# Tuning a minibinder against a bacterial protein-tyrosine-phosphatase

The target is a bacterial protein-tyrosine-phosphatase, and the starting design is a 92-residue minibinder. All structures and outcomes here are predicted, not measured.

Target: MIKIIFICHGNICRSVAAEYVFKYLIKKHNREKEFEVISRAVSDEEYMNDIYPPMKRVLVEHGIPISKHSALRISDNEYQSADLVLIMDSSNLRFLQRRFKDLSKVKFLGDYISQGYEIEDPWYTRDFEKAYSDIYSSCENFLMSVKIK

Starting design: MEELARELAREVERFAERLPGEQRFEAGYQYRRLRFRAADLEDELEDFLKDLLAFGKFFFPEVFASEEAVERFKAMSPEERVRFILRLIEEQ

In silico complex, binder last:
């Protein structure tokens, strides 16, 4: 069982989208038993808020299953227990660097598109379709990179 | 500048409370982000200024309609940018 945490700034757009997409993909590929998957924020500014509606619409339009979501900041215990922490951009990295000494488990989700690829924050770009596309491609490539045990 | 940024966050919150329905919901995200930045401004100033411009473009699009207007705003000092946005809010 591999423990995966997807991280973005507020846990209302990119990281929750990645969680839902990855859960869809592992179910589609009959690999659910291999992964424990959650998503979290680096901040508490959106505490308990649901997915941001424009992001939700894109997920629904692409047939990704939606469940009830409550935004949460990553806890110390969650970080320590994770096998892999997948972040969206350098801002996420900066926040984790301030808080945690050992960052060896932290990797850009976009590295699965190309080395150093950052998944832009649709909060600023207003392009939720592109964020979805980047997330889907990254999650699919990540899943295919993990050997079946 | 920290006190001014905190004042800005409070005024954006008050502004948001005066907005109707869907605009109020969206303004909630804007004020929460600005408040988050203002709480640690020494480390967050660049992102705070980015969020401040995003707020201005969203709620005062006529003021930020041209590239020239945006560049004039970006040429202001951080304090001048905050005071400019505060003034726009007051004129509502």
């Amino acid at each position: 069982m591999i423990k995966i945490i997807f991280i973005c700034h507020g846990n209302i757009c990119r990281s929750v989208a990645a969680e839902y997409v990855f859960k869809y993909l592992i179910k589609k590929h009959n690999r659910e038993k291999e992964f424990e998957v959650i998503s979290r924020a680096v901040s508490d500014e959106e505490y308990m808020n649901d997915i941001y509606p424009p992001m939700k619409r894109v997920l629904v339009e692409h047939g990704i299953p939606i469940s009830k979501h409550s935004a949460l900041r990553i806890s110390d215990n969650e970080y320590q227990s994770a096998d892999l922490v997948l972040i969206m951009d350098s801002s996420n990295l900066r926040f984790l660097q301030r808080r945690f000494k050992d960052l060896s488990k932290v990797k850009f989700l976009g590295d699965y598109i190309s080395q150093g690829y950052e998944i832009e924050d649709p909060w600023y770009t207003r392009d939720f379709e592109k964020a979805y596309s980047d997330i889907y491609s990254s999650c699919e490539n990540f899943l295919m990179s993990v050997k079946i045990k | 500048m920290e006190e001014l940024a905190r004042e800005l966050a409070r005024e954006v919150e008050r502004f948001a409370e005066r907005l109707p329905g869907e605009q109020r919901f969206e303004a909630g995200y804007q004020y929460r982000r600005l408040r988050f930045r203002a709480a640690d401004l020494e480390d967050e100033l660049e992102d705070f200024l980015k969020d401040l411009l995003a707020f201005g473009k969203f709620f005062f699009p006529e003021v930020f309609a041209s590239e020239e207007a945006v560049e004039r705003f970006k040429a202001m000092s951080p304090e001048e940018r905050v005071r400019f946005i505060l003034r726009l809010i007051e004129e509502q």

The binder rests on the target with helices 2 and 3. On helix 2, Tyr29 lies against target Ile12, Glu46, Tyr52 and Trp123, while Arg32 and Arg33 pair with target Glu46 and Glu45, respectively. Helix 3 presents acidic side chains to target Arg94 and Arg98 and also meets target Tyr124. Each variant is built on the best design so far, called the template, and every swap is in the binder.

## 1. Phe25Gln + Arg32Ile

Phe25 rests on target Pro53, and Arg32 forms a salt bridge with target Glu46. The swaps are predicted to be deleterious, so the template stays. No reliable pose emerges, and losing either the ring contact or the charge pair could be responsible.

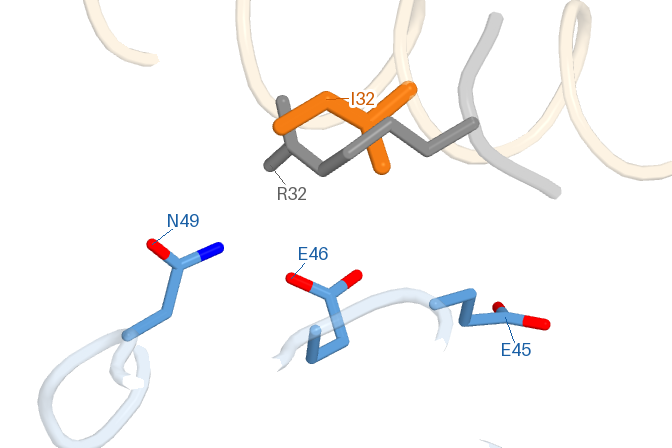
Arg32Ile near target Glu45, Glu46 and Asn49, with the old side chain gray, the new one orange and target residues blue. In every panel, a dashed line is a polar contact in that particular model; only those that persist from model to model count as bonds in the text.

## 2. Gln30Phe + Phe36Ser

Gln30 touches target Trp123, while Phe36 covers target His9, Ser43, Glu45 and Phe95. Computed binding goes up, and this variant becomes the template. Phe30 lies against target Trp123 and Ser36 hydrogen-bonds to target Glu45, although binder Arg33 lets go of target His9 and Glu45. The aromatic pairing or the new hydrogen bond may explain the gain.

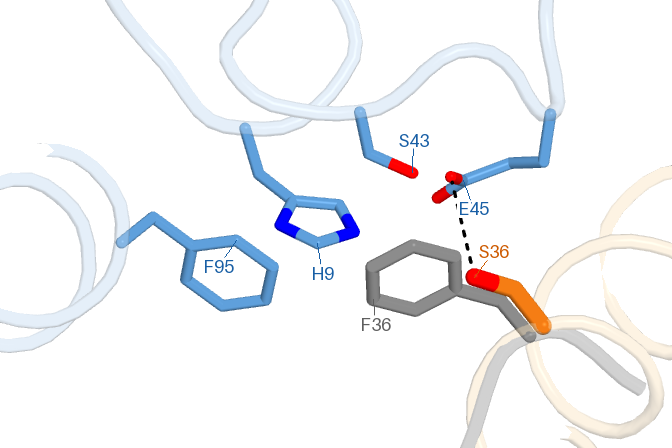
Phe36Ser beside target His9, Ser43, Glu45 and Phe95.

## 3. Tyr29Trp + Arg33Lys

Tyr29 sits among target Ile12, Glu46, Tyr52 and Trp123. Arg33 now pairs with target Asp121, touches Trp123 and hydrogen-bonds to Tyr124. By the model, the variant is far less likely to bind, and it is dropped. Its placement is uncertain, but the indole may be too bulky, and lysine offers fewer hydrogen bonds than arginine.

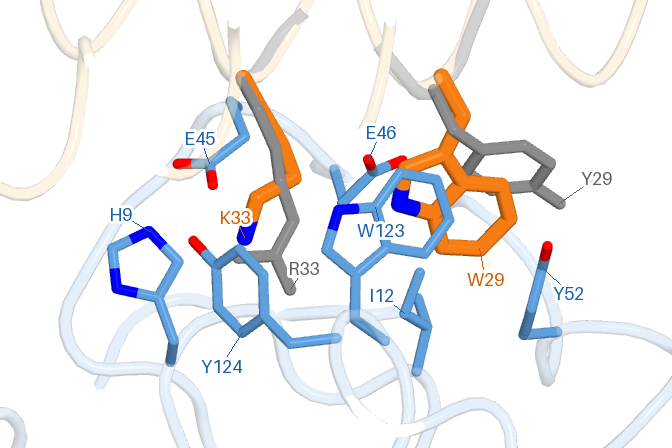
Tyr29Trp + Arg33Lys laid onto the template's pose, near target Ile12, Tyr52, Trp123 and Tyr124.

## 4. Arg33Leu + Ser36Phe

Arg33 engages target Asp121, Trp123 and Tyr124, and Ser36 hydrogen-bonds to target Glu45. Computed binding falls sharply, leaving the template unchanged. The model finds no convincing pose, perhaps because neither new side chain can replace those polar bonds.

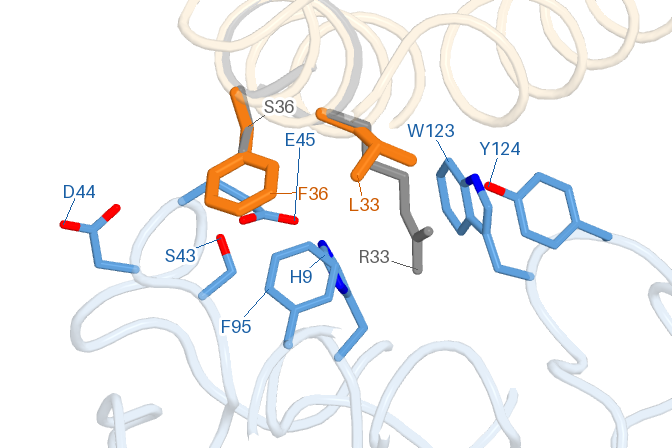
Arg33Leu + Ser36Phe laid onto the template's pose, near target His9, Glu45, Phe95 and Trp123.

## 5. Arg33Leu + Ser36Phe + Asp43Glu

The same pair returns with a swap at Asp43, which only grazes target Arg98. The combination is predicted to be strongly deleterious and is discarded. The pose is again unresolved, so a longer acid does not rescue the pair.

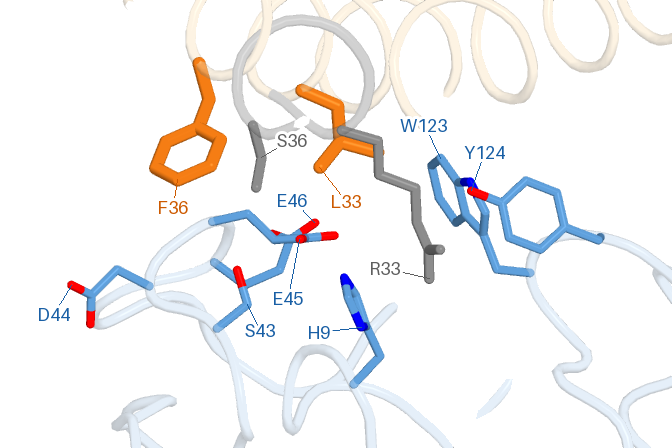
Arg33Leu + Ser36Phe near target His9, Glu45, Trp123 and Tyr124.

## 6. Phe30His + Ser36Phe + Arg37Tyr

Phe30 contacts target Trp123, while Ser36 and Arg37 hydrogen-bond to target Glu45 and Tyr124, respectively. This set is predicted to be beneficial and is carried forward. His30 keeps the tryptophan contact, Phe36 regains its original partners, and Tyr37 leans on target His9. Binder Arg33 also touches that histidine, and binder Asp51 gains a hydrogen bond to target Trp123. Fuller packing around target His9 is a plausible cause, though no swap is isolated.

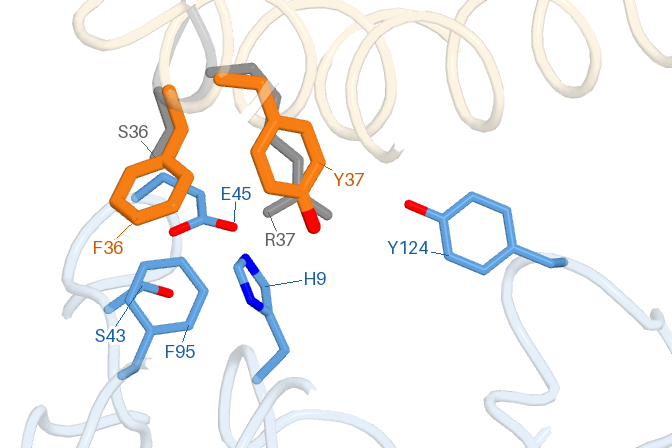
Ser36Phe + Arg37Tyr with target His9, Glu45, Phe95 and Tyr124.

## 7. Tyr29Met + Phe36Ser

Tyr29 spans target Ile12, Glu46, Tyr52 and Trp123, and Phe36 spans target His9, Ser43, Glu45 and Phe95. Computed binding drops steeply, and the template stands. Met29 reaches only target Tyr52 and Trp123, Ser36 makes just glancing contacts, and binder Phe25 leaves target Pro53. Since Ser36 was tolerated in variant 2, suspicion falls on losing the tyrosine, or both rings together.

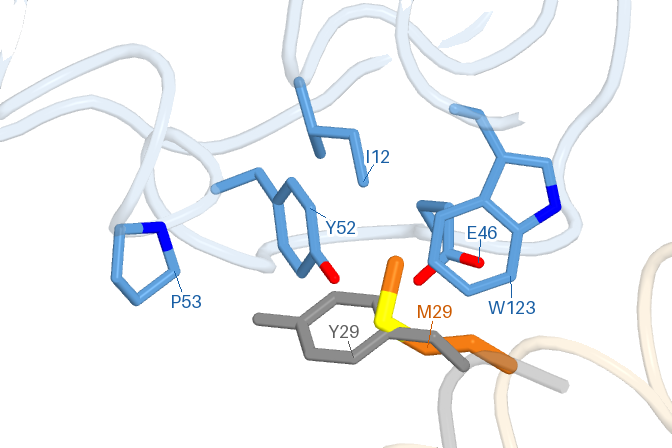
Tyr29Met among target Ile12, Glu46, Tyr52 and Trp123.

## 8. Glu26Met + Tyr37Gln + Asp51Met

Glu26 hydrogen-bonds to target Tyr52 and pairs with target Arg126. Tyr37 touches target His9, and Asp51 hydrogen-bonds to target Trp123 and Tyr124. The model makes this variant much less likely to bind, so it is set aside. There is no dependable pose to inspect, but methionines probably cannot stand in for the two acids.

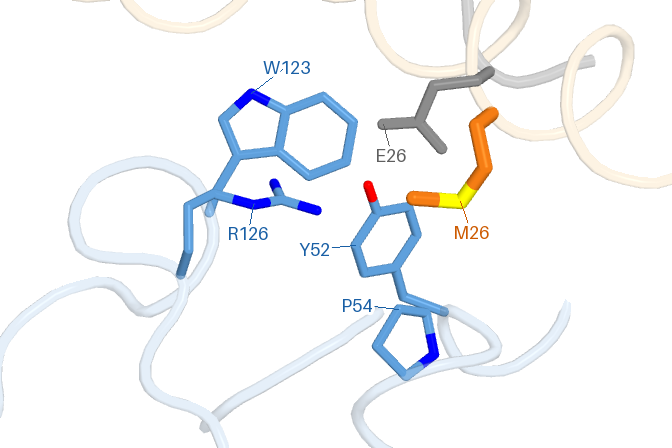
Glu26Met near target Tyr52, Trp123 and Arg126.

## 9. Asp47Tyr + Phe58Leu

Asp47 forms a salt bridge with target Arg94, and Phe58 brushes target Arg126. Together the swaps are predicted to be strongly deleterious, and neither is kept. Tyr47 rests on target Ser91, while Leu58 has no lasting partner. Trading a charge pair for a bulky ring may hurt, though the contacts do not clearly explain so large a drop.

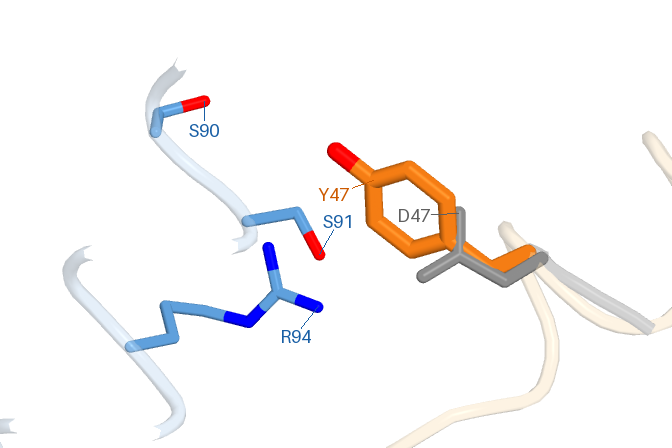
Asp47Tyr beside target Ser90, Ser91 and Arg94.

## 10. Asp43Glu + Asp51Glu

Asp43 scarcely reaches target Arg94 and Arg98, and Asp51 hydrogen-bonds to target Trp123 and Tyr124. Computed binding rises, and both swaps enter the template. Glu43 forms a salt bridge with target Arg98, while Glu51 keeps the hydrogen bonds but loses packing against target Tyr124. The extra methylene likely gives useful reach, although Asp43Glu did not rescue variant 5.

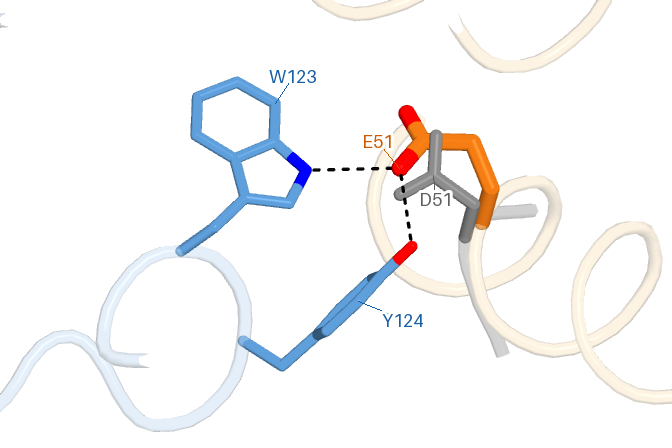
Asp51Glu with target Trp123 and Tyr124.

## 11. His30Phe + Arg33Trp + Lys50Gln

His30 and Lys50 lie against target Trp123 and Tyr124, respectively. Arg33 contacts both, along with target His9, and pairs with target Glu45 and Asp121. Binding is far less likely by the model, and the template is retained. Phe30 and Gln50 keep the same partners, but Trp33 settles against target His9, Gly10, Glu45 and Glu46. Binder Phe36 loses target His9, suggesting that the indole crowds its neighbors.

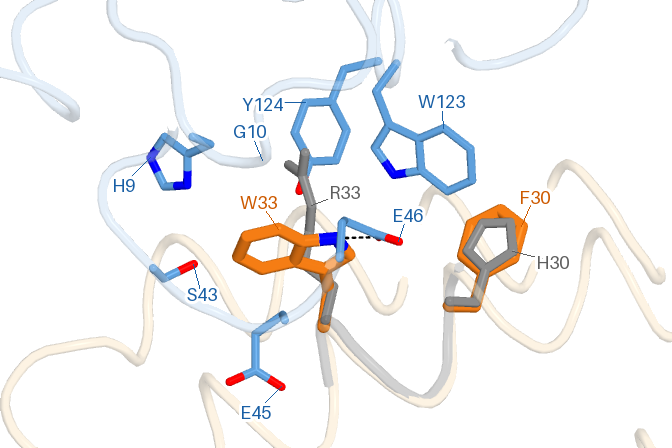
Arg33Trp + His30Phe near target His9, Gly10, Glu45, Glu46 and Trp123.

## 12. Tyr29Lys + Arg33Trp + Glu51Ile

Tyr29 covers the patch around target Ile12 and Tyr52, Arg33 bridges target Glu45 and Asp121, and Glu51 bonds to target Trp123 and Tyr124. Computed binding goes far down, and the variant is dropped. No trustworthy pose appears, plausibly because aromatic packing and polar anchors are removed together.

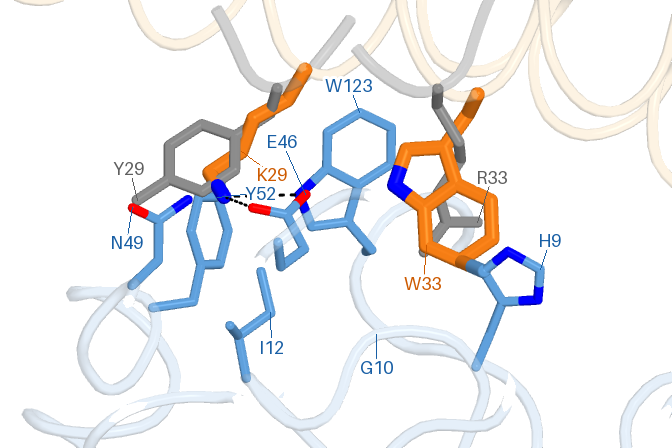
Arg33Trp + Tyr29Lys near target His9, Ile12, Tyr52 and Trp123.

## 13. Arg33Leu + Glu43Gln

Arg33 makes salt bridges with target Glu45 and Asp121, as Glu43 does with target Arg98. The pair is predicted to be beneficial and joins the template. Leu33 fits against target Glu45 and Trp123, and Gln43 lies along target Arg98 with a hydrogen bond. Binder Tyr37 gains a hydrogen bond to target His9, while binder Asp47 loses its bridge to target Arg94.

Leu33 also appeared in variants 4 and 5, which lacked His30, Tyr37, Gln43 and Glu51. Its value therefore seems to depend on the rest of the binder's surface.

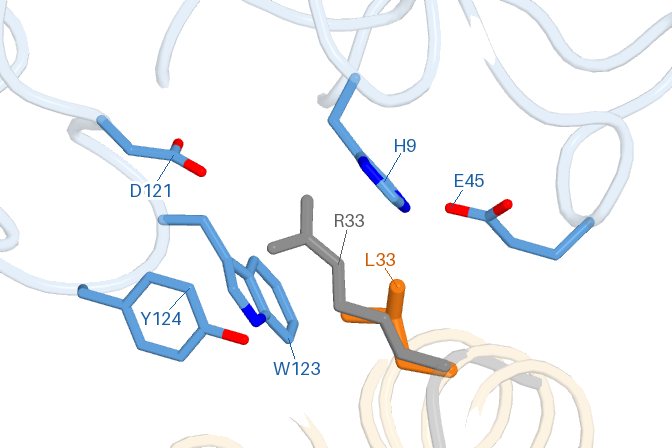
Arg33Leu among target His9, Glu45, Asp121 and Trp123.

## 14. Tyr37Phe + Lys50Arg

Tyr37 touches and hydrogen-bonds to target His9, and Lys50 rests on target Tyr124. The change is predicted to be neutral, so the template stays. Both new residues keep the packing, which suggests that the hydroxyl at position 37 is dispensable, unless Arg50 offsets its loss.

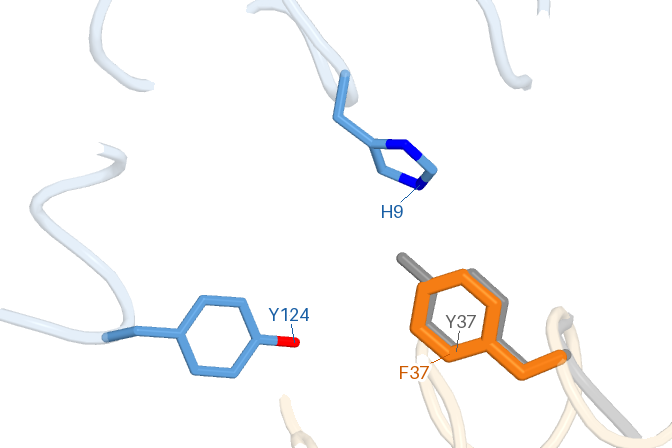
Tyr37Phe beside target His9 and Tyr124.

## 15. Tyr29Met + Phe36Ile

Tyr29 still meets target Ile12, Glu46, Tyr52 and Trp123, and Phe36 meets target His9, Ser43 and Phe95. Computed binding falls a long way, and neither swap is adopted. Met29 misses target Ile12, Ile36 reaches only target Phe95, and binder Phe25 and Glu26 lose contacts too. The smaller side chains probably seat helix 2 less snugly.

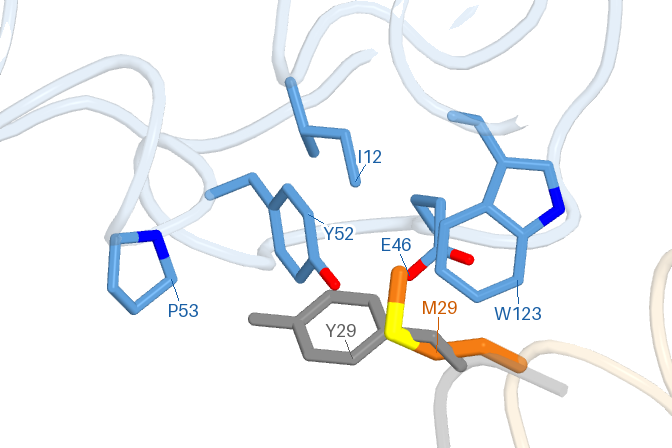
Tyr29Met with target Ile12, Glu46, Tyr52, Pro53 and Trp123.

## What this target wants from a binder

The best design is variant 13, which the model finds far more likely to bind than the start. It carries Gln30His + Arg33Leu + Arg37Tyr + Asp43Gln + Asp51Glu.

Final design: MEELARELAREVERFAERLPGEQRFEAGYHYRLLRFYAADLEQELEDFLKELLAFGKFFFPEVFASEEAVERFKAMSPEERVRFILRLIEEQ

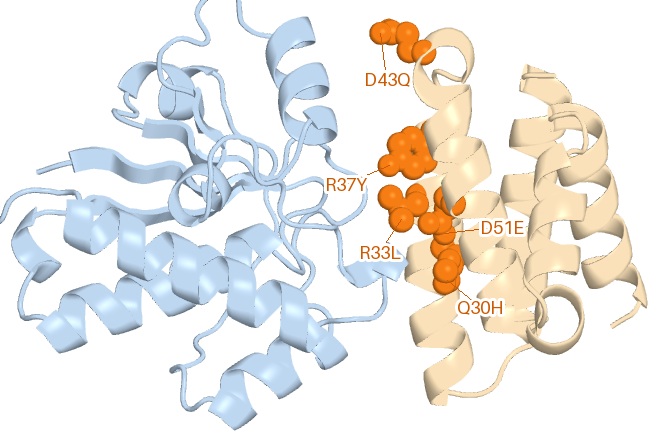
The final complex, with the target pale blue, the binder pale orange and side chains that differ from the start as orange spheres.

The predictions favor a ring-rich helix 2: Phe25 on target Pro53, Tyr29 among target Ile12, Tyr52 and Trp123, a ring at position 30 against target Trp123, and rings at 36 and 37 around target His9. In that setting, leucine suits position 33.

They also favor polar anchors around this core: Glu26 for target Tyr52 and Arg126, Arg32 for target Glu46, Gln43 and Glu44 for target Arg98, and an acid at 51 for target Trp123 and Tyr124.

They disfavor replacing binder Tyr29, placing tryptophan at 33, or putting hydrophobic or aromatic residues at 26, 32, 47 or 51. Every swap came with others, so each of these preferences is an inference.